Client: The target is a thermonuclease family protein from Candidatus Pelagibacterales.

Target sequence: MKKLTLGLFSFLFIFLINSSPSLSAKRGIYIEGKIKVIDGDTIKIEGTSIRLFGIDTPEKNQICVNKKNESYDCGSISTITLRRYIGRAKIKCRYTEKDRYGRILGTCYFPYDSSKLSLNRYMVHTGHAVAYKRYSKKYLDSEKWAKDNHLGMWQGNFERPEKWRTKYK

Starting binder sequence: MKKVVKILSKLKGYKVSTFEIEGEKYVMLVSEDNNAFIFPEEYAKDLEILKRIASQFGLEITEEELKEIKELVKKKK

Predicted complex (target, then binder):
Amino acid sequence: MKKLTLGLFSFLFIFLINSSPSLSAKRGIYIEGKIKVIDGDTIKIEGTSIRLFGIDTPEKNQICVNKKNESYDCGSISTITLRRYIGRAKIKCRYTEKDRYGRILGTCYFPYDSSKLSLNRYMVHTGHAVAYKRYSKKYLDSEKWAKDNHLGMWQGNFERPEKWRTKYK
Amino acid sequence: MKKVVKILSKLKGYKVSTFEIEGEKYVMLVSEDNNAFIFPEEYAKDLEILKRIASQFGLEITEEELKEIKELVKKKK
Repeated sequence: MKKLTLGLFSFLFIFLINSSPSLSAKRGIYIEGKIKVIDGDTIKIEGTSIRLFGIDTPEKNQICVNKKNESYDCGSISTITLRRYIGRAKIKCRYTEKDRYGRILGTCYFPYDSSKLSLNRYMVHTGHAVAYKRYSKKYLDSEKWAKDNHLGMWQGNFERPEKWRTKYK
Repeated sequence: MKKVVKILSKLKGYKVSTFEIEGEKYVMLVSEDNNAFIFPEEYAKDLEILKRIASQFGLEITEEELKEIKELVKKKK
């Protein structure tokens, strides 16, 4: 028992343990790769859908008003803004859970950037998303910054996306 | 690093600001079209890194503006 289990069993067990515990010990799972932007708070990495957790972007048909009092498609602008920011870069996302539709609820970063600035925070800090405070208070400071500096949607008037969705059930 | 941020703030068509989140410093460029680009302040340490950032993020900086930045960075060396 001792000589056989310690020799072969320990190697196999350590090999399997190293693969599994390393991932779970970080209290999250990472996914990284080529990206397709679906809309302002949803991307795909290698075919896997990722919802940017804690933020809310204008809906596909949502209309905002700019600083010149002109209506514009802020849903499309939000999508274009995220796509332009990412450019051709690979994106790395961290998550601990998925929604009931199988989408990763993730926080996404540039792989070479270990800073606190996620794509999630970028979208709120530039005023192209609002903090989704029902799910997270993490981005309230960035929302205040965008509002105080009249950035993105805060240059003019808009309804928060959650309220807008209620109107157009 | 600070010198490049000061140079960037003289670019026509961009408003430059800095901010801090959880102890980390960032530079933000906002175009006249209200497009915003954010990157860590430490990435602004030389022109080659800024050029890669602009290209990688699709940042619209004219060739003339890049030339002005290059000339300003050269004078500081």

Consultant: All structures here are computed, and each substitution's effect is inferred from a prediction rather than measured.

Client: What does F19Y/V73I do to the binder?

Consultant: Binder Phe19, on the second strand, rests against target His125 and Trp145, while Val73, in the third helix, has no steady contact. The modelled interaction gets weaker, and no reliable binding arrangement emerges. The added hydroxyl may suit that ring-lined patch poorly, but the two substitutions cannot be separated.

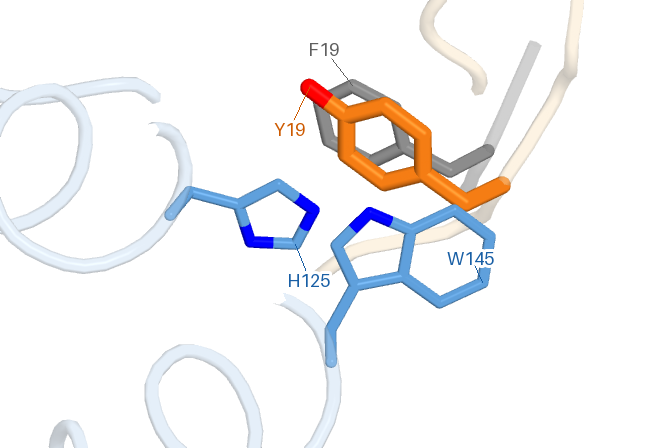
F19Y beside target His125 and Trp145, with the old side chain gray, the new one orange and target residues blue. In every panel, a dashed line is a polar contact in that particular model; the description keeps to bonds found in a majority of the models.

Client: What about E22W?

Consultant: Binder Glu22, in a loop, touches target Lys116 and forms a salt bridge with Arg121. This substitution is expected to reduce affinity. Tryptophan still meets Lys116, and in a shifted pose binder Glu24 pairs with that lysine. The Arg121 bridge is gone, however, so an acid probably suits these basic neighbors better.

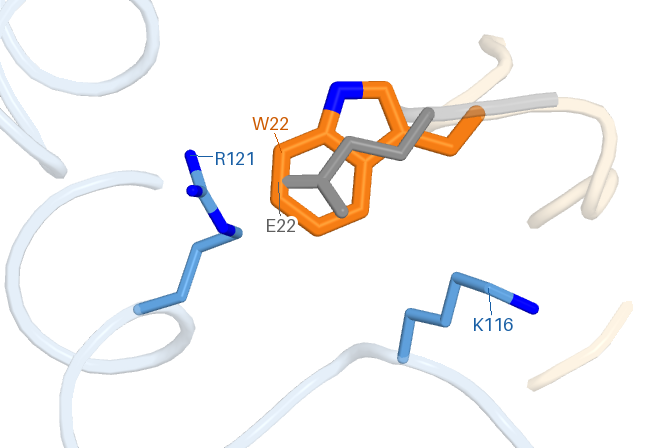
E22W with target Lys116 and Arg121.

Client: And reversing a charge with E24K?

Consultant: Binder Glu24, on the third strand, lies against target Ser115 and Lys116 and hydrogen-bonds to the latter's backbone. Predicted affinity is about the same. Lysine keeps only the Ser115 contact, suggesting that the others contribute little here.

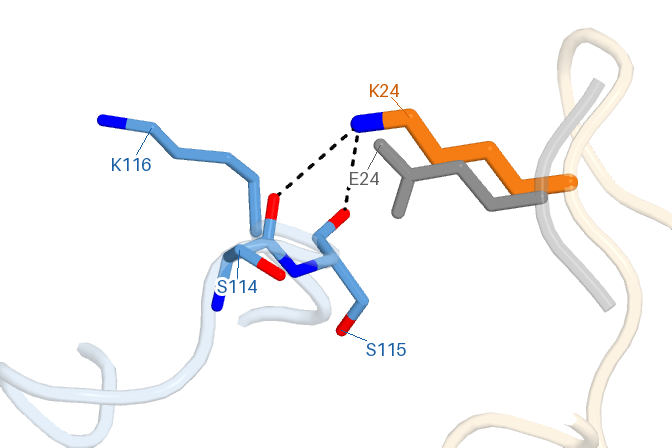
E24K with target Ser114, Ser115 and Lys116.

Client: How does F19Y/Q56T fare?

Consultant: Binder Phe19 sits against target His125 and Trp145, and Gln56, in the second helix, grazes target Ile86 and Ala89. The modelled interaction weakens, with no dependable placement of the binder. Tyr19 is common to both designs that behave this way, which casts suspicion on it without isolating it.

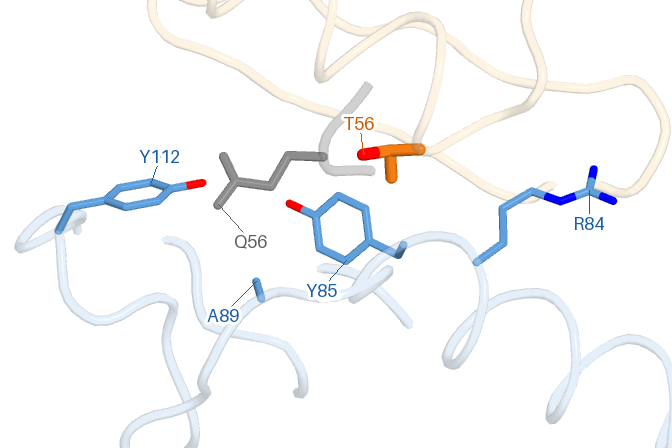
Q56T, with the variant laid onto the earlier pose, near target Arg84, Tyr85, Ala89 and Tyr112.

Client: What happens with Y26N?

Consultant: Binder Tyr26, on the third strand, contacts target Ser115 and Leu117 and hydrogen-bonds to the backbone of Lys116 and Leu117. The modelled interaction hardly changes. Asparagine only brushes Ser115, but binder Glu24 gains a hydrogen bond to that serine, which may compensate.

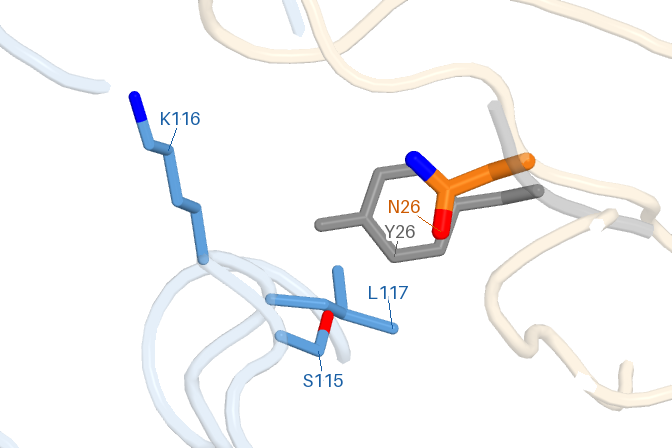
Y26N with target Ser115, Lys116 and Leu117.

Client: And K77Q?

Consultant: Lys77 ends the binder chain and has no lasting contact with the target. Expected affinity stays level. Although the pose shifts, glutamine makes no steady contact either, so this charge seems unimportant. The starting sequence remains the best design so far.

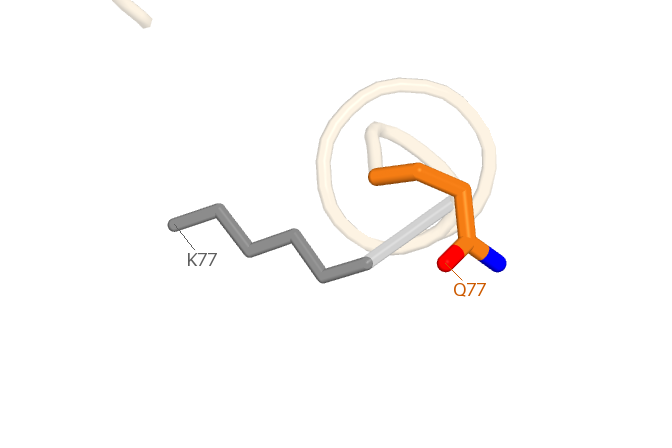
K77Q, with the old binder laid onto the new pose and no target residue close enough to draw.

Client: What does G58L do?

Consultant: Binder Gly58 lies in the loop after the second helix, without a steady target contact. The modelled interaction gets weaker. Leucine skims target Arg84, the pose moves, and binder Asn34 gains hydrogen bonds to target Lys67 and Gly152. Those gains don't explain the decline; perhaps the loop needs glycine's flexibility.

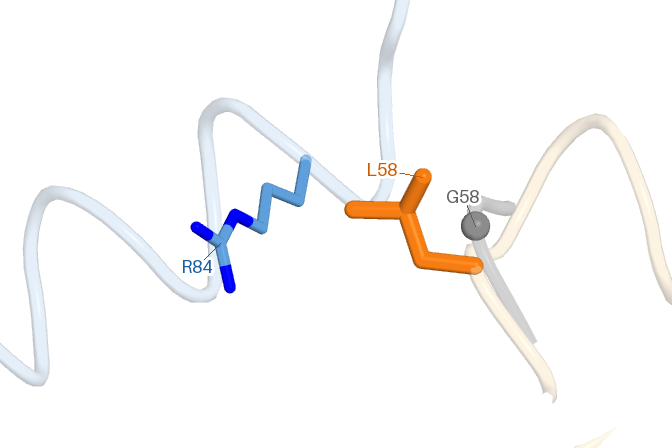
G58L near target Arg84, with the old binder laid onto the new pose.

Client: How about V30I/I38V?

Consultant: Binder Val30, on the third strand, touches target Leu151, and Ile38, on the fourth, meets target Leu117, Tyr122, His125 and Thr126. No real change in affinity is predicted. In a shifted pose, Ile30 keeps Leu151, while Val38 retains only Leu117 and Tyr122. These hydrophobic positions appear to tolerate small size changes, at least together.

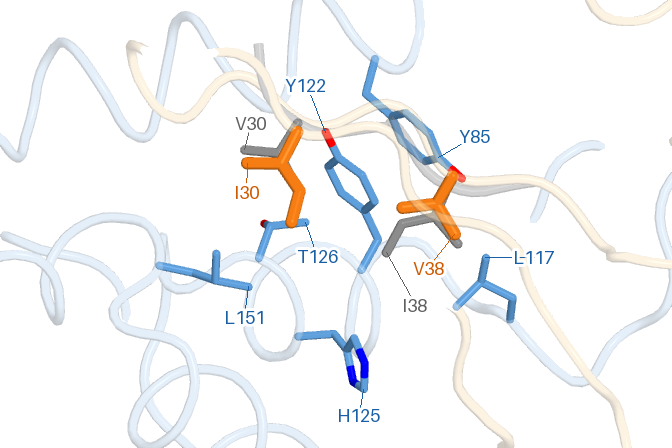
V30I/I38V with target Tyr85, Leu117, Tyr122, His125, Thr126 and Leu151.

Client: And F19L?

Consultant: This replaces the binder ring lying against target His125 and Trp145. It is expected to enhance affinity, and becomes the best design so far. Leucine keeps both contacts as the binder resettles. Binder Ile21 reaches His125, and binder Asp33 and Asn34 hydrogen-bond to target Gln155 and Lys67, respectively. Binder Ala36 loses its bond to target Tyr122, and Ile38 leaves target Leu117. A smaller nonpolar side chain may allow a better overall fit.

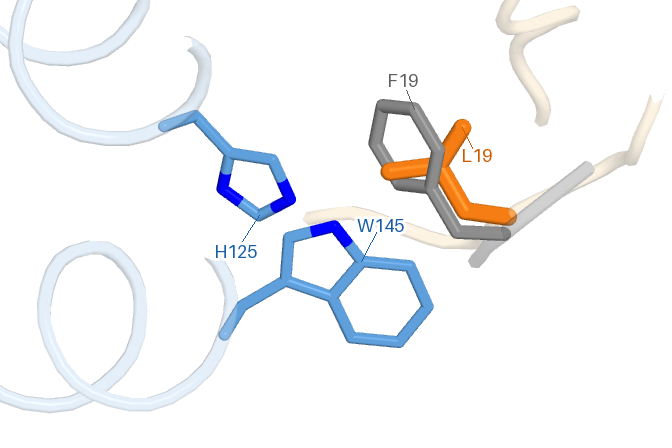
F19L with target His125 and Trp145.

Client: What does N35Y do on top of F19L?

Consultant: Binder Asn35, on the fourth strand, lightly touches target His128. Predicted affinity falls. Tyrosine lies against target Thr81 and Arg84 and hydrogen-bonds to the Tyr85 backbone. The pose shifts, restoring the lost Ala36 and Ile38 contacts, but binder residues 32 to 34 lose their hydrogen bonds to target Lys67 and Gln155. That exchange is probably unfavorable.

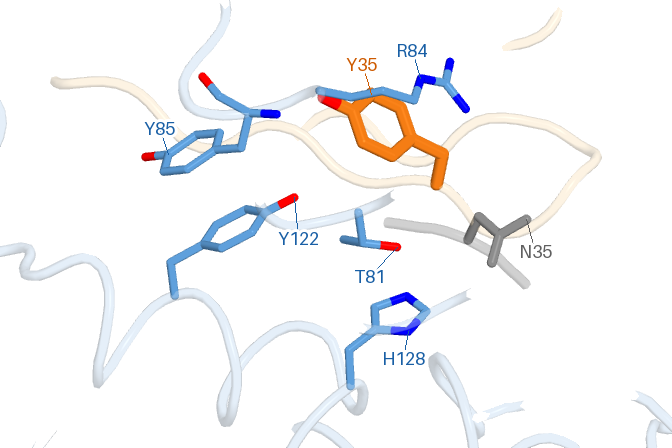
N35Y with target Thr81, Arg84, Tyr85, Tyr122 and His128.

Client: What about K3F, also added to F19L?

Consultant: Binder Lys3, on the first strand, has no steady target contact. The modelled interaction gets much stronger, making F19L/K3F the best design so far. Phenylalanine settles against target His125, Asp141, Ser142 and Trp145. Binder Met1, Val5 and Gln56 gain contacts with target Arg121, Trp145 and Gly87, respectively. Binder Leu19 and Ile21 leave His125, and the Glu22 bridge to Arg121 is lost. The ring probably anchors the first strand by covering this partly aromatic patch.

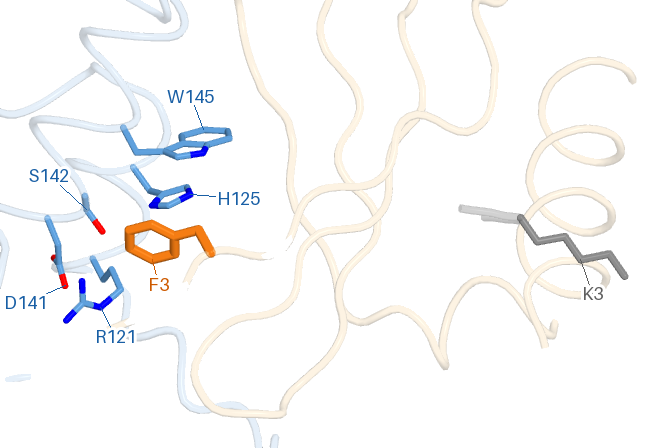
K3F with target Arg121, His125, Asp141, Ser142 and Trp145, the old binder laid onto the new pose.

Client: How does N35Y behave with Phe3 present?

Consultant: Here binder Asn35 brushes target His128 and Gly152. A large drop in affinity is predicted. Tyrosine meets target Ile80, Thr81 and Arg84 in a shifted pose. Binder Leu19 and Ile21 return to target His125, while Phe3 loses His125 and Asp141, and Met1 loses Arg121. Accommodating the tyrosine seems to disturb the first strand's hold.

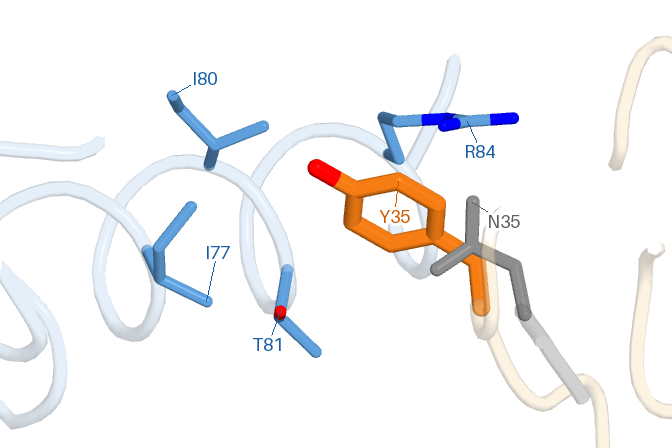
N35Y with target Ile77, Ile80, Thr81 and Arg84, the old binder laid onto the new pose.

Client: And Y43K?

Consultant: Binder Tyr43, in the first helix, makes no consistent contact with the target. The modelled interaction becomes far weaker. Lysine just reaches target Tyr112, the pose changes, and binder Met1 and Phe3 lose those same contacts. Tyr43 may support the binder's own fold, with an indirect effect on the interface.

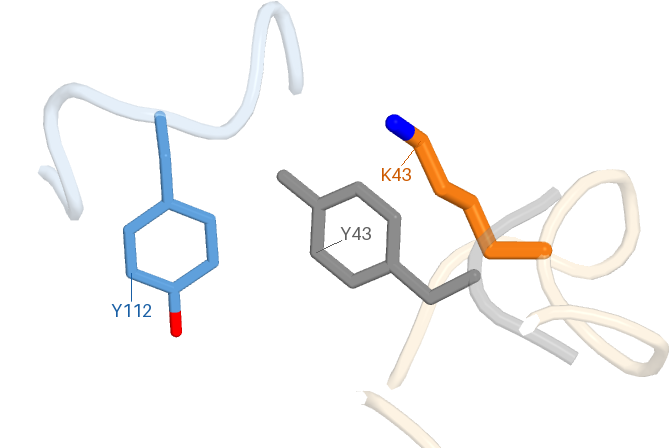
Y43K near target Tyr112, with the old binder laid onto the new pose.

Client: What about the two together, N35Y/Y43K?

Consultant: Binder Asn35 starts out grazing target His128 and Gly152, and Tyr43 has no steady partner. The pair is expected to reduce affinity sharply. Tyr35 lies against target Arg84 and Tyr85, and Lys43 skims Tyr112. Binder Glu22 regains its bridge to target Arg121, but the shifted pose again costs Met1 and Phe3 contacts, which likely matter more.

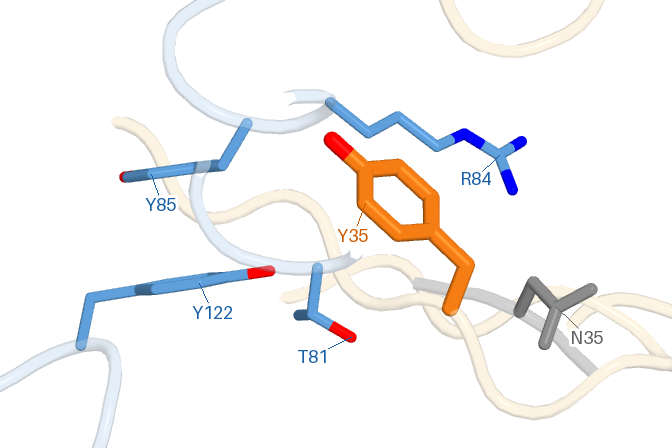
N35Y with target Thr81, Arg84, Tyr85 and Tyr122, the old binder laid onto the new pose.

Client: How does M28L/E60K compare with F19L/K3F?

Consultant: Binder Met28, on the third strand, touches target Trp145, while Glu60, in a loop, has no steady contact. The modelled interaction gets stronger, and both substitutions join the best design so far. Leu28 keeps Trp145, Lys60 finds no regular partner, and the backbone of binder Phe57 gains a hydrogen bond to target Arg84. Leucine may fit the tryptophan more snugly, or the charge reversal may help the nearby backbone settle; neither can be credited alone.

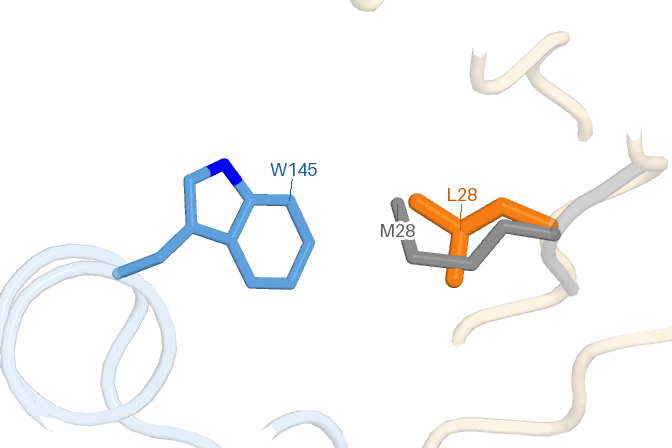
M28L with target Trp145.

Client: And L28M/E32K from there?

Consultant: Binder Leu28 rests on target Trp145, and Glu32, in a loop, hydrogen-bonds through its backbone to target Lys67. Expected affinity drops steeply. Met28 touches Trp145 and Leu151, and Lys32 keeps the backbone bond, but binder Met1 loses target Arg121 and Phe3 loses His125 and Asp141. Met28 coexisted with those contacts earlier, so placing a positive charge near Lys67 is a plausible cause, though it is not isolated.

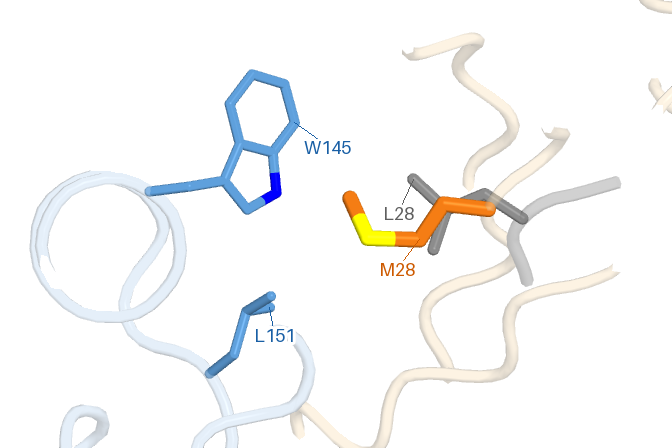
L28M with target Trp145 and Leu151.

Client: What does N35Y do in the design carrying Leu28 and Lys60?

Consultant: Binder Asn35 again makes only glancing contact with target His128 and Gly152. The modelled interaction gets much weaker. Tyrosine touches both more fully, so the contacts don't explain the loss. It is disfavored in every background tried, wherever its ring lands.

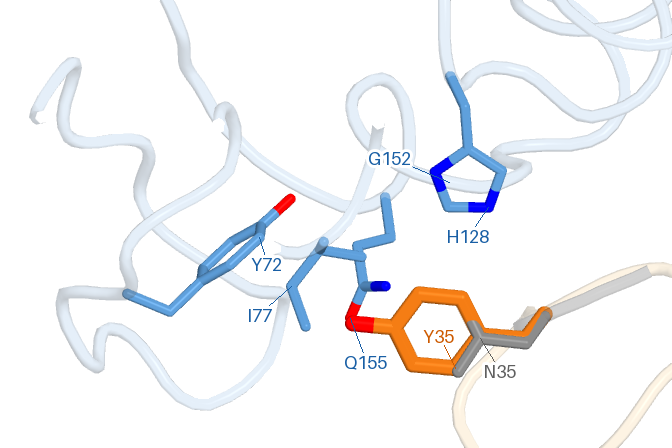
N35Y with target Tyr72, Ile77, His128, Gly152 and Gln155.

Client: Which design is best overall?

Consultant: It is K3F/F19L/M28L/E60K, with a confidently modelled interface and a predicted interaction far stronger than at the start.

Final binder sequence: MKFVVKILSKLKGYKVSTLEIEGEKYVLLVSEDNNAFIFPEEYAKDLEILKRIASQFGLKITEEELKEIKELVKKKK

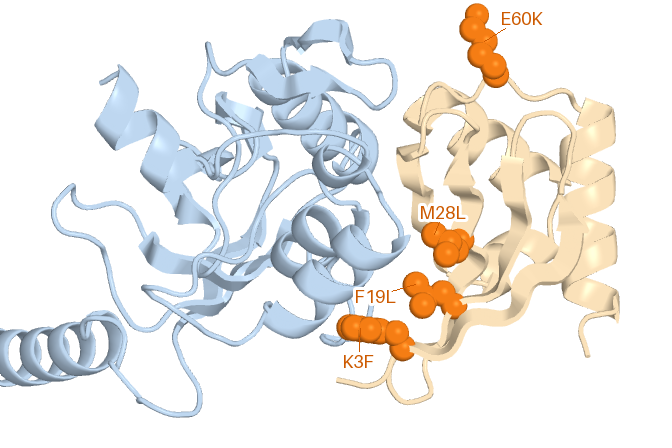
The final complex, with the target pale blue, the binder pale orange and side chains that differ from the start as orange spheres.

Client: So what does this target want from a binder?

Consultant: Above all, the predictions favor nonpolar cover for the target's helical patch around His125 and Trp145. Binder Phe3 supplies an aromatic ring there, with Val5 and Leu28 also against Trp145 and Met1 against Arg121. Leucine is preferred to phenylalanine at binder position 19. Medium or small hydrophobic side chains at binder positions 30, 36 and 38 cover target Leu151, Thr126, Tyr122 and Leu117, while binder Phe57 meets target Tyr85.

Polar contacts complete the modelled interface. Binder Glu22 pairs with target Lys116, residues 32 to 34 hydrogen-bond to target Lys67, His150, Gly152 and Gln155, and Gln56 and the Phe57 backbone bond to the target around Arg84. Binder positions 24, 26 and 77 appear tolerant, at least in the starting design.

The predictions favor keeping binder Glu22, Asn35, Tyr43 and Gly58, and suggest caution with tyrosine at 19 or lysine at 32, both seen only in pairs. They particularly disfavor changes that pull Phe3 away from target His125 and Asp141, even when new contacts appear elsewhere.